# Recognition of an antibiotic biosynthesis monooxygenase by a nanobody

A tryptophan on one of its helices marks the site at which an antibiotic biosynthesis monooxygenase from Stackebrandtia meets a designed nanobody of 118 residues. The site spans both helix and strand. All structures and binding effects described here are model predictions, and experiments might show something different.

Target sequence: MFIQIVQAETSDADELKAAFDHWLEHLAPDAIGWLGTTAGVTADNKFIALVRFTSVEDARANSNRPEQHNWWMETSKLFSGDVVFHDCTKTLKFLDGGSDDAGFVQVMQGPVSDVAKLETAQEQATEVMTEFRPEIIGSNIAIHPDRQHYTEAIYFTSEAAAREGEKKEPPQELKDLFDEDEMTPESMTFFDLTDPWLHSL

Starting nanobody: EVQLVESGGGLVQPGGSLRLSCAASGYTSDIIFMGWYRQAPGKGREFVAAINTFGSTAYADSVKGRFTISRDNSKNTVYLQMNSLRAEDTAVYYCAALSPYGDGRFYWGQGTQVTVSS

Predicted complex (target, then binder):
């Protein structure tokens, strides 16, 4: 699975939602290798999307379609600054990955020093995490092309359940599996999607 | 990396014309469109015109019929022909390019001043 991360600033969240809905209605039926999209705009006007494809080759083929270029050209009018892309060929998932039934999605970005260690830790943490945070119904992790950063979308049943779970102290087993020095407020960026845009095939 | 260099700005009377140019260099093969934004003093940056690699164009309503975007055969240089210029067209004009692949982003030029004044 391939994930393209897209992030930008916008003051036009409603118009951007309309552009996303237009893409779903007119472009998605013929999209090459598209599996689904998780996207939204935060309360402080930050847009983020995780666009899932079967492969980087299918994502590239889809991006080369004239209709996709036109859609990007029109949609880019809605961004007030830089647009940034990360093409992630290394992806991990918790449980079945994303869920269109999520009531809240939190996207996190941070450093990773050892991708193989992260993958092993993610596999070993599954049972403990399911017991510790049952409100997490899945996640997708996308390793950035530099292999020094990641983006993770975490799918929660609801924001209320997510915030309640934040109050809990993690068990030592989870602390031992993940590098706490890489998971600090100073090293992490968060995107809280209280009205996430969720669509999967 | 992509670098964008604008030229062709200047001072012109109302009703006059200017032609802006923007040359892209570096990793240009992945650019899917190039275009122009402008920023007047005390205002945000606004879209003006764009052209994609397939030749399709888009314009802001405020410039439609007066401005024409085009490109050269290499697709690495775009032009903005600005006719029937008005005082409200006074701004810094920025070339922009979107490259959505790998560590993709919007790329911006340094800007060129266009002043419409009698």
């Amino acid at each position: 699975m391939f994930i393209q991360i897209v992030q930008a600033e916008t003051s036009d969240a409603d118009e951007l939602k309309a552009a996303f809905d237009h893409w779903l209605e007119h472009l998605a039926p013929d999209a090459i290798g598209w599996l689904g999209t998780t996207a939204g705009v935060t309360a402080d006007n930050k847009f983020i999307a995780l666009v899932r494809f079967t492969s980087v080759e299918d994502a590239r083929a889809n991006s080369n379609r004239p209709e996709q270029h036109n859609w990007w050209m029109e949609t880019s009018k809605l961004f007030s600054g830089d647009v940034v892309f990360h093409d992630c060929t290394k992806t991990l998932k918790f449980l079945d990955g994303g869920s269109d039934d999520a009531g809240f999605v939190q996207v996190m970005q941070g450093p990773v020093s050892d991708v193989a260690k992260l993958e092993t830790a993610q596999e070993q943490a599954t049972e403990v995490m399911t017991e510790f945070r049952p409100e997490i119904i899945g996640s997708n992790i996308a390793i950035h092309p530099d292999r020094q950063h990641y983006t993770e979308a975490i799918y929660f049943t609801s924001e209320a359940a997510a915030r309640e779970g934040e109050k809990k102290e993690p068990p030592q087993e989870l602390k031992d599996l993940f590098d706490e020095d890489e998971m600090t407020p100073e090293s992490m960026t968060f995107f809280d999607l209280t009205d996430p845009w969720l669509h999967s095939l | 990396e992509v670098q964008l260099v604008e030229s062709g700005g200047g001072l012109v009377q109302p009703g006059g014309s200017l032609r802006l140019s923007c040359a892209a260099s570096g990793y240009t093969s992945d650019i899917i469109f190039m275009g122009w934004y402008r920023q007047a003093p005390g205002k945000g940056r606004e879209f003006v015109a764009a052209i994609n690699t397939f030749g399709s164009t888009a314009y802001a309503d405020s410039v439609k019929g007066r401005f024409t975007i085009s490109r050269d055969n290499s697709k690495n240089t775009v032009y903005l022909q600005m006719n029937s210029l008005r005082a409200e067209d006074t701004a810094v004009y920025y070339c922009a390019a979107l490259s959505p692949y790998g560590d993709g982003r919007f790329y911006w030029g340094q800007g060129t001043q266009v002043t419409v004044s009698s």

Residues are numbered sequentially along each chain, without an antibody numbering scheme. The binder's CDR1 and CDR2 loops face the target's helical stretch around His69, Asn70, Trp72 and Met73, while CDR3 runs beside the strand from Val83 to Asp87. Each round makes one edit to the parent, meaning the best binder design so far.

Round 1. Swap in valine in place of Asn52 and the binder is predicted to end up much weaker. In the parent, this CDR2 asparagine hydrogen-bonds to the target's Asn70 and rests against Met73. The variant cannot be placed reliably on the target, so its contacts are unknown, but valine has no polar group with which to keep that bond.

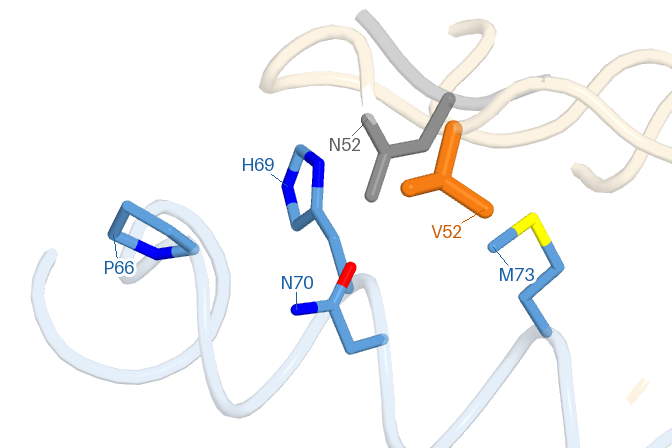
Valine (orange) in place of Asn52 (gray), laid onto the parent's pose, with the target's Pro66, His69, Asn70 and Met73 in blue. Each close-up shows one of several predicted models, with close polar atoms joined by dashes; the description keeps to bonds found in a majority of the models.

Round 2. On this prediction, leucine in place of Ala58 would make binding stronger. Alanine at this CDR2 position reaches only the target's Met73, whereas leucine also lies against Glu74 and Lys77. Covering more of the helix, probably including the hydrocarbon stems of those charged residues, seems to outweigh a lost hydrogen bond between the binder's Ser56 and the target's Asn70. This variant becomes the parent.

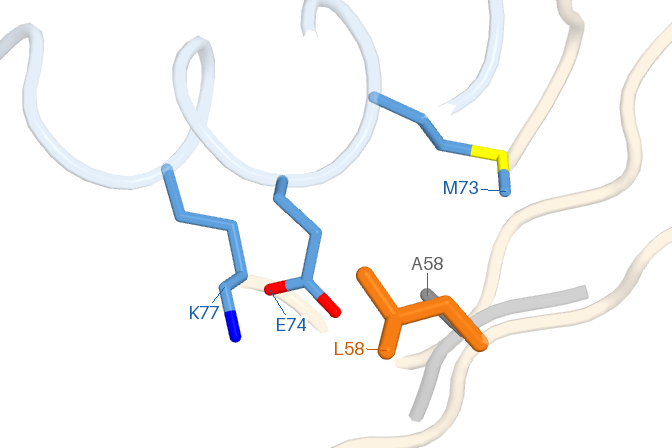
Leucine in place of Ala58, with the target's Met73, Glu74 and Lys77.

Round 3. Here is the computed call for arginine in place of Leu58: binding is sharply down. No dependable arrangement of the complex emerges. Arginine might in principle pair with the target's Glu74, but it also brings positive charge toward Lys77 and gives up leucine's compact nonpolar cover for Met73. Leucine stays.

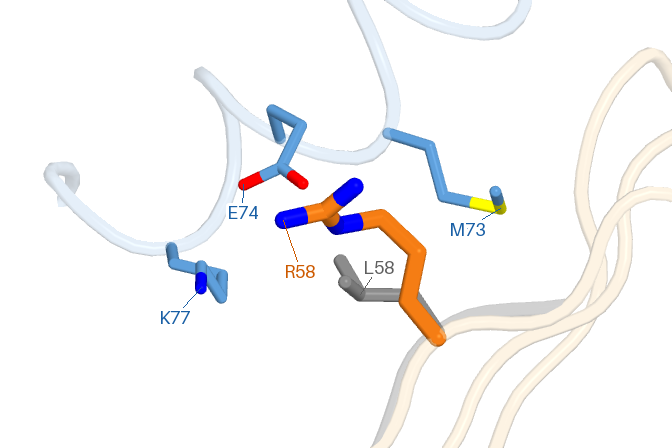
Arginine in place of Leu58, laid onto the parent's pose beside the target's Met73, Glu74 and Lys77.

Round 4. The variant with phenylalanine in place of Ile51 looks, in the model, like a far worse binder than the parent. This CDR2 isoleucine only grazes the target's Met73, and the variant's position is uncertain, so contacts do not explain the drop. The larger ring may disturb the nanobody's own packing beneath the loop.

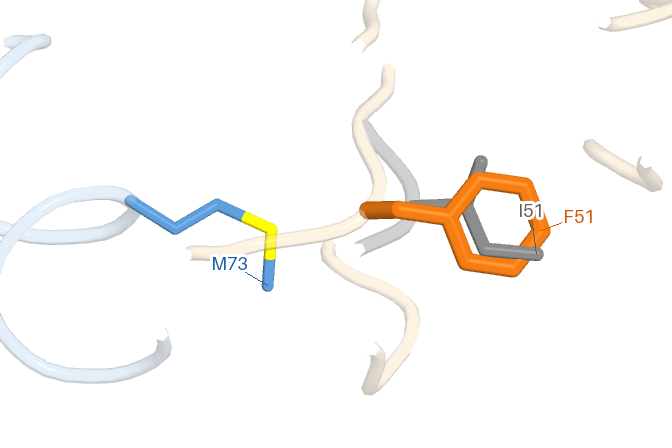
Phenylalanine in place of Ile51, superposed on the parent's pose near the target's Met73.

Round 5. With isoleucine in place of Gly104, predicted binding worsens greatly. The glycine, in CDR3, forms a backbone-to-backbone hydrogen bond with the target's Phe85. The variant has no trustworthy placement. A branched side chain plausibly crowds the strand or forbids a backbone shape that glycine adopts easily.

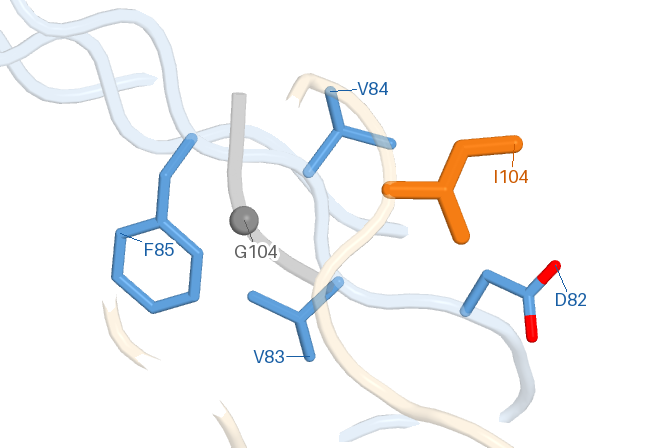
Isoleucine in place of Gly104, laid onto the parent's pose along the target's Asp82, Val83, Val84 and Phe85.

Round 6. Introducing serine in place of Tyr101 decreases the binder's predicted affinity. The CDR3 tyrosine leans on the target's Arg60 and Ser63 and hydrogen-bonds to Asn64 and the Ser63 backbone. Serine loses these contacts and merely brushes Asp87. It keeps a hydroxyl but apparently needs the ring's reach and surface, so tyrosine remains.

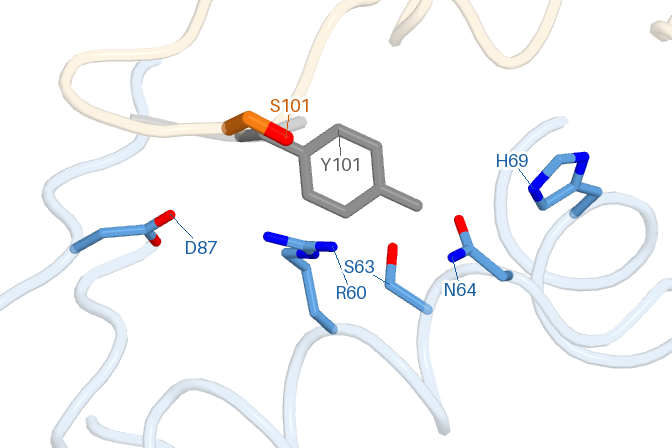
Serine in place of Tyr101, with the target's Arg60, Ser63, Asn64, His69 and Asp87.

Round 7. Swap in valine in place of Leu58 and the modelled binder ends up weaker. Valine still meets the target's Met73, Glu74 and Lys77, and the binder's Phe106 even gains a contact with the target's Asp82. The contacts alone therefore do not account for the decline, though the shorter side chain may cover the helix less fully. The parent keeps leucine.

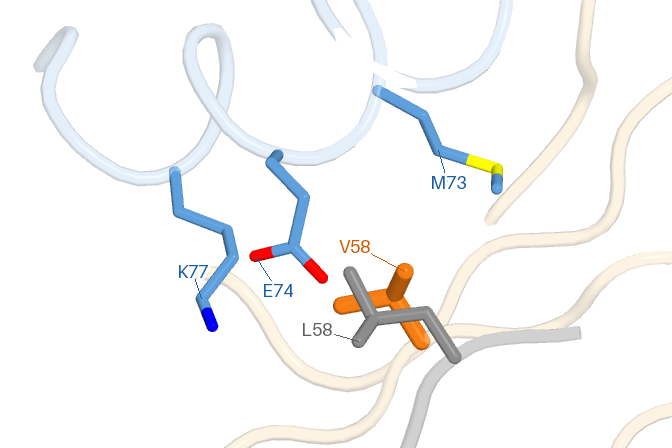
Valine in place of Leu58, with the target's Met73, Glu74 and Lys77.

Round 8. On this prediction, leucine in place of Asp103 would make binding much weaker. In the parent, this CDR3 aspartate hydrogen-bonds to the target's His86 and sits against Pro145. Leucine has only a glancing contact with Phe85, and the binder's neighboring Gly102 loses its backbone-to-backbone bond with the target's Asp87. The polar link to His86 may help hold the loop along the strand.

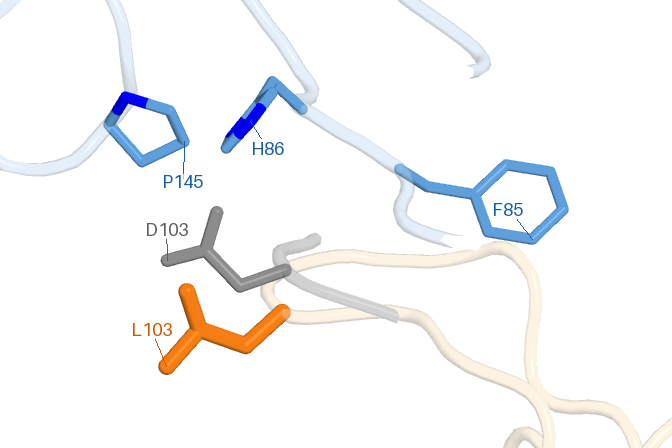
Leucine in place of Asp103, with the target's Phe85, His86 and Pro145.

Round 9. Here is the computed call for glutamate in place of Asp103: binding is up. Glutamate keeps the hydrogen bond to the target's His86 and the contact with Pro145, and now also nestles against His86. Its extra methylene appears to add surface while preserving the carboxylate interaction. The edit joins Leu58 in the new parent.

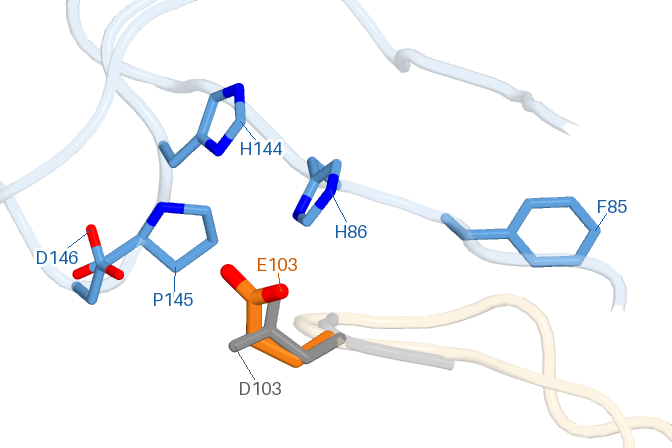
Glutamate in place of Asp103, with the target's Phe85, His86, His144, Pro145 and Asp146.

Round 10. The variant with glutamate in place of Leu98 is predicted to be a far worse binder than the parent. This CDR3 leucine lies against the target's Trp72 and Phe85. Glutamate touches both and adds a hydrogen bond to Trp72, but a charge is probably costly in such nonpolar surroundings. Elsewhere, the binder's Ile32 leaves the target's Trp72, and its Tyr101 loses packing with Ser63 and the bond to Asn64. The binder's Glu103 also comes close to the target's like-charged Asp146.

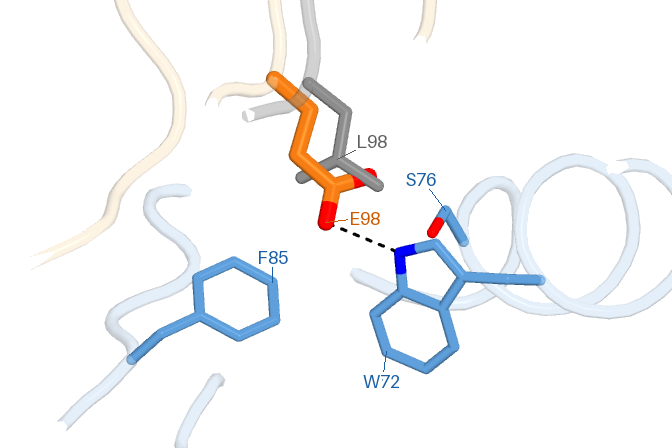
Glutamate in place of Leu98, with the target's Trp72, Ser76 and Phe85.

Round 11. With lysine in place of Asn52, computed binding worsens severely. The parent's asparagine fits against the target's His69 and Met73 while bonding to Asn70. The model finds no convincing placement for the variant. Lysine can donate hydrogen bonds, but its length and charge probably suit this close fit poorly.

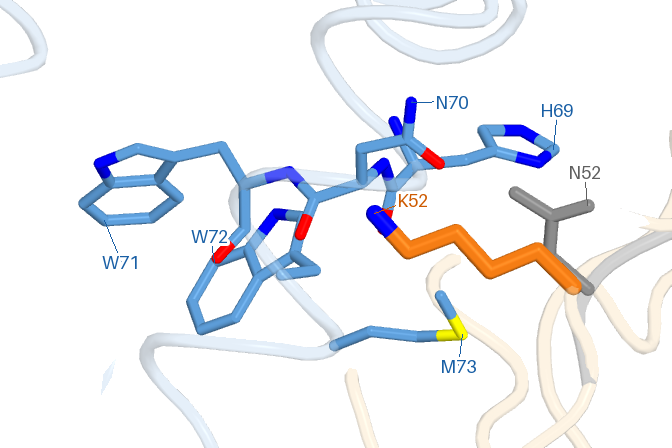
Lysine in place of Asn52, laid onto the parent's pose beside the target's His69, Asn70, Trp71, Trp72 and Met73.

Round 12. Introducing asparagine in place of Phe54 greatly decreases predicted affinity. The CDR2 phenylalanine covers the target's Pro66 and His69, whose rings are natural partners for an aromatic face. How the variant would sit is unresolved, but a small polar amide is unlikely to replace that surface.

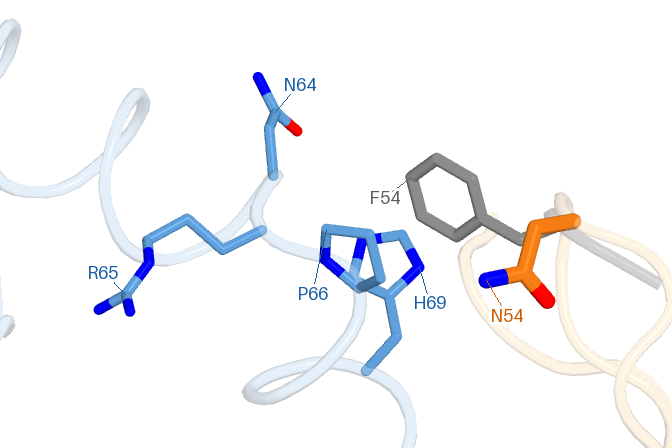
Asparagine in place of Phe54, superposed on the parent's pose near the target's Asn64, Arg65, Pro66 and His69.

Round 13. Swap in glutamine in place of Asn52 and the binder is expected to end up far weaker. Glutamine retains the amide that bonds to the target's Asn70, but carries it one methylene farther out, and the complex cannot be modelled with confidence. Together with valine and lysine, this suggests that the position needs both asparagine's polarity and its short reach.

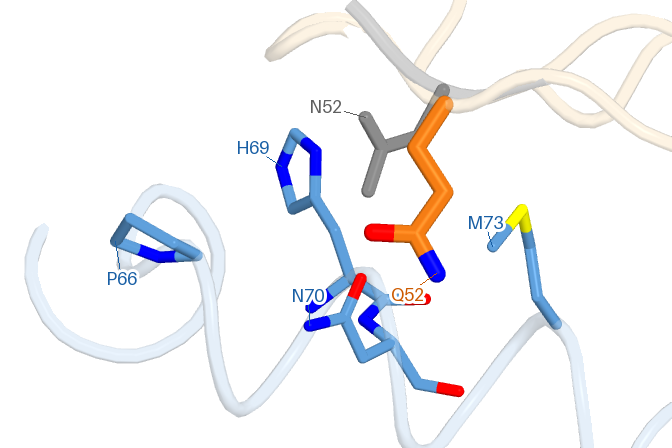
Glutamine in place of Asn52, laid onto the parent's pose beside the target's Pro66, His69, Asn70 and Met73.

Round 14. On this prediction, aspartate in place of Ser56 would make binding stronger. In the parent, this CDR2 serine only skims the target's Asn70 and Met73. Aspartate presses against Asn70 and hydrogen-bonds to it, restoring a link lost in round 2. Its carboxylate reaches farther than serine's hydroxyl and is a good acceptor for an amide, which may explain the gain. It is carried into the new parent.

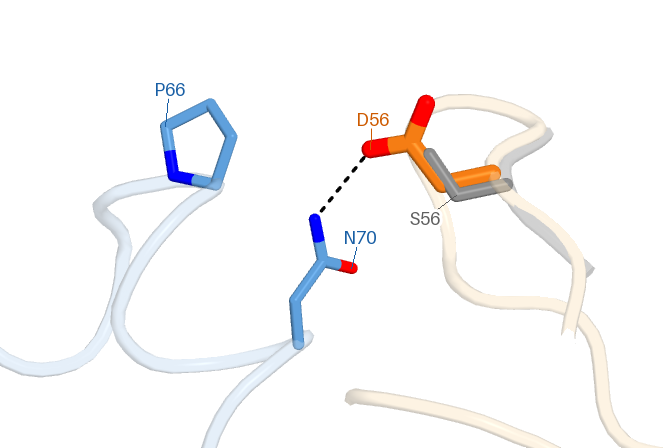
Aspartate in place of Ser56, with the target's Pro66 and Asn70.

Round 15. Here is the computed call for histidine in place of Leu98: binding is steeply down. Like glutamate, histidine keeps contact with the target's Trp72 and Phe85 and gains a hydrogen bond to Trp72. Meanwhile the binder's Ile32 and Ala50 part from the target's Trp72 and Met73, respectively. The new bond seems a poor exchange for the surrounding nonpolar fit.

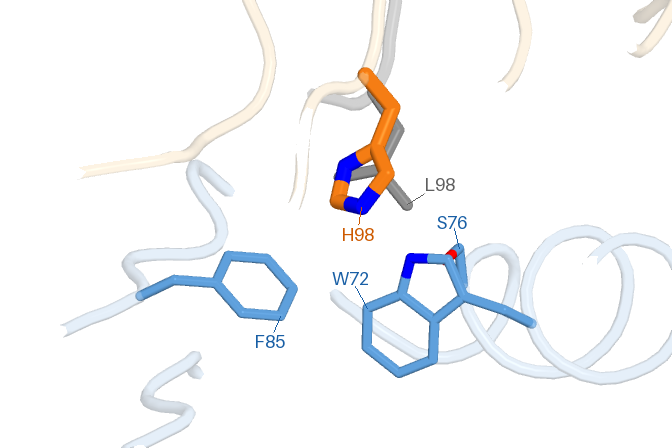
Histidine in place of Leu98, with the target's Trp72, Ser76 and Phe85.

Round 16. The variant with isoleucine in place of Leu98 looks, by prediction, like a worse binder than the parent. Isoleucine still rests on the target's Phe85 but no longer on Trp72. Since the two isomers are equally large and similarly hydrophobic, the position of the branch probably decides whether both rings are reached.

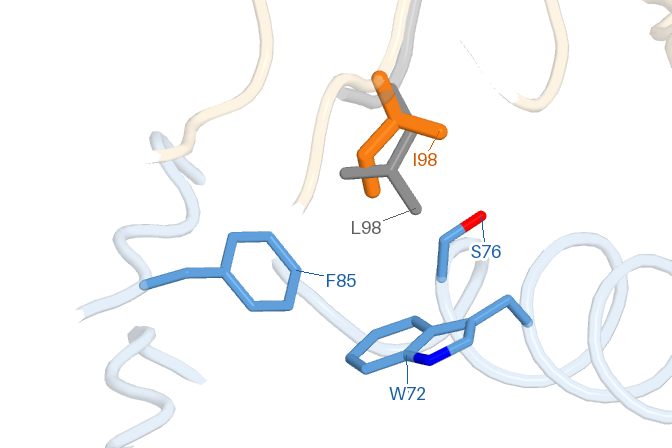
Isoleucine in place of Leu98, with the target's Trp72, Ser76 and Phe85.

Round 17. With phenylalanine in place of Leu98, modelled binding worsens greatly. The ring contacts the target's Trp72 and Phe85, as leucine does. However, the binder's Gly102 loses its backbone-to-backbone bond with the target's Asp87, and its Glu103 no longer lies against His86 or Pro145. The added bulk may shift CDR3 away from these partners. Leucine stays.

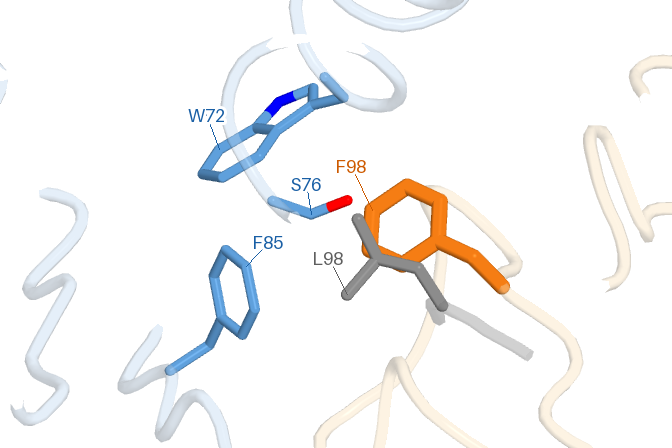
Phenylalanine in place of Leu98, with the target's Trp72, Ser76 and Phe85.

Round 18. Introducing threonine in place of Glu103 sharply decreases predicted affinity. Glutamate's hydrogen bond and close packing give way to faint contact with the target's Phe85, His86 and Pro145. Threonine is polar but short and uncharged. Alongside the leucine result, this points to a preference for a carboxylate that can reach His86.

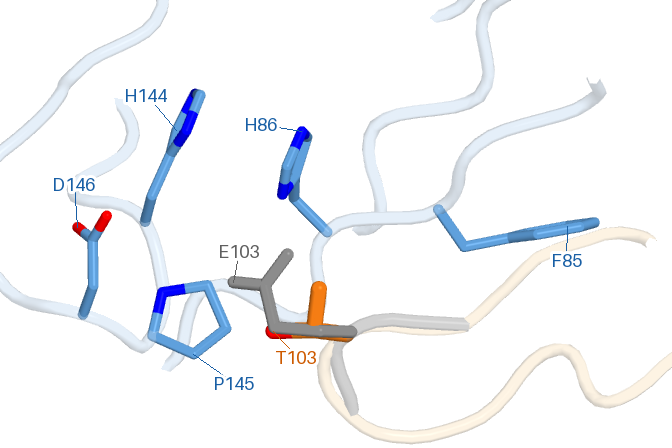
Threonine in place of Glu103, with the target's Phe85, His86, His144, Pro145 and Asp146.

The best design overall is the one from round 14, carrying Asp56, Leu58 and Glu103. It is predicted to bind far better than the starting nanobody, and its interface is modelled with confidence.

Final nanobody: EVQLVESGGGLVQPGGSLRLSCAASGYTSDIIFMGWYRQAPGKGREFVAAINTFGDTLYADSVKGRFTISRDNSKNTVYLQMNSLRAEDTAVYYCAALSPYGEGRFYWGQGTQVTVSS

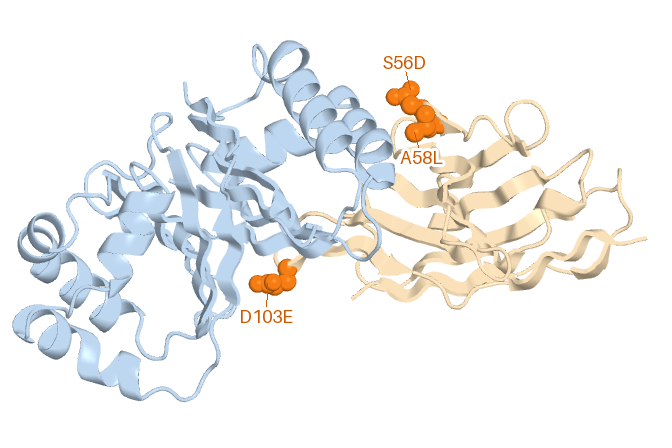
The final complex, with the target in pale blue, the binder in pale orange and the side chains that differ from the start as orange spheres.

Along the target's helix, the predictions favor short polar side chains facing Asn70, namely asparagine at binder position 52 and aspartate at 56. Nonpolar cover flanks them, with Phe54 over the target's Pro66 and His69, and Leu58 over Met73, Glu74 and Lys77. Leucine at 98 spans the target's Trp72 and Phe85 and is preferred to every alternative tried. The binder's Ile32 and Phe33 also contact Trp72, though neither is varied.

Along the strand, the modelled interface relies on backbone hydrogen bonds from the binder's Gly102, Gly104 and Phe106 to the target's Asp87, Phe85 and Val83, beside an untested salt bridge from the binder's Arg105 to the target's Asp82. The predictions favor glycine at 104, tyrosine at 101 to reach the target's Arg60, Ser63 and Asn64, and an acid at 103, preferably glutamate, to engage His86. They disfavor added bulk at 51 and 104, longer or nonpolar side chains at 52, small polar replacements at 54 and 101, arginine or smaller side chains at 58, and polar or aromatic groups at 98, even those that offer a new hydrogen bond.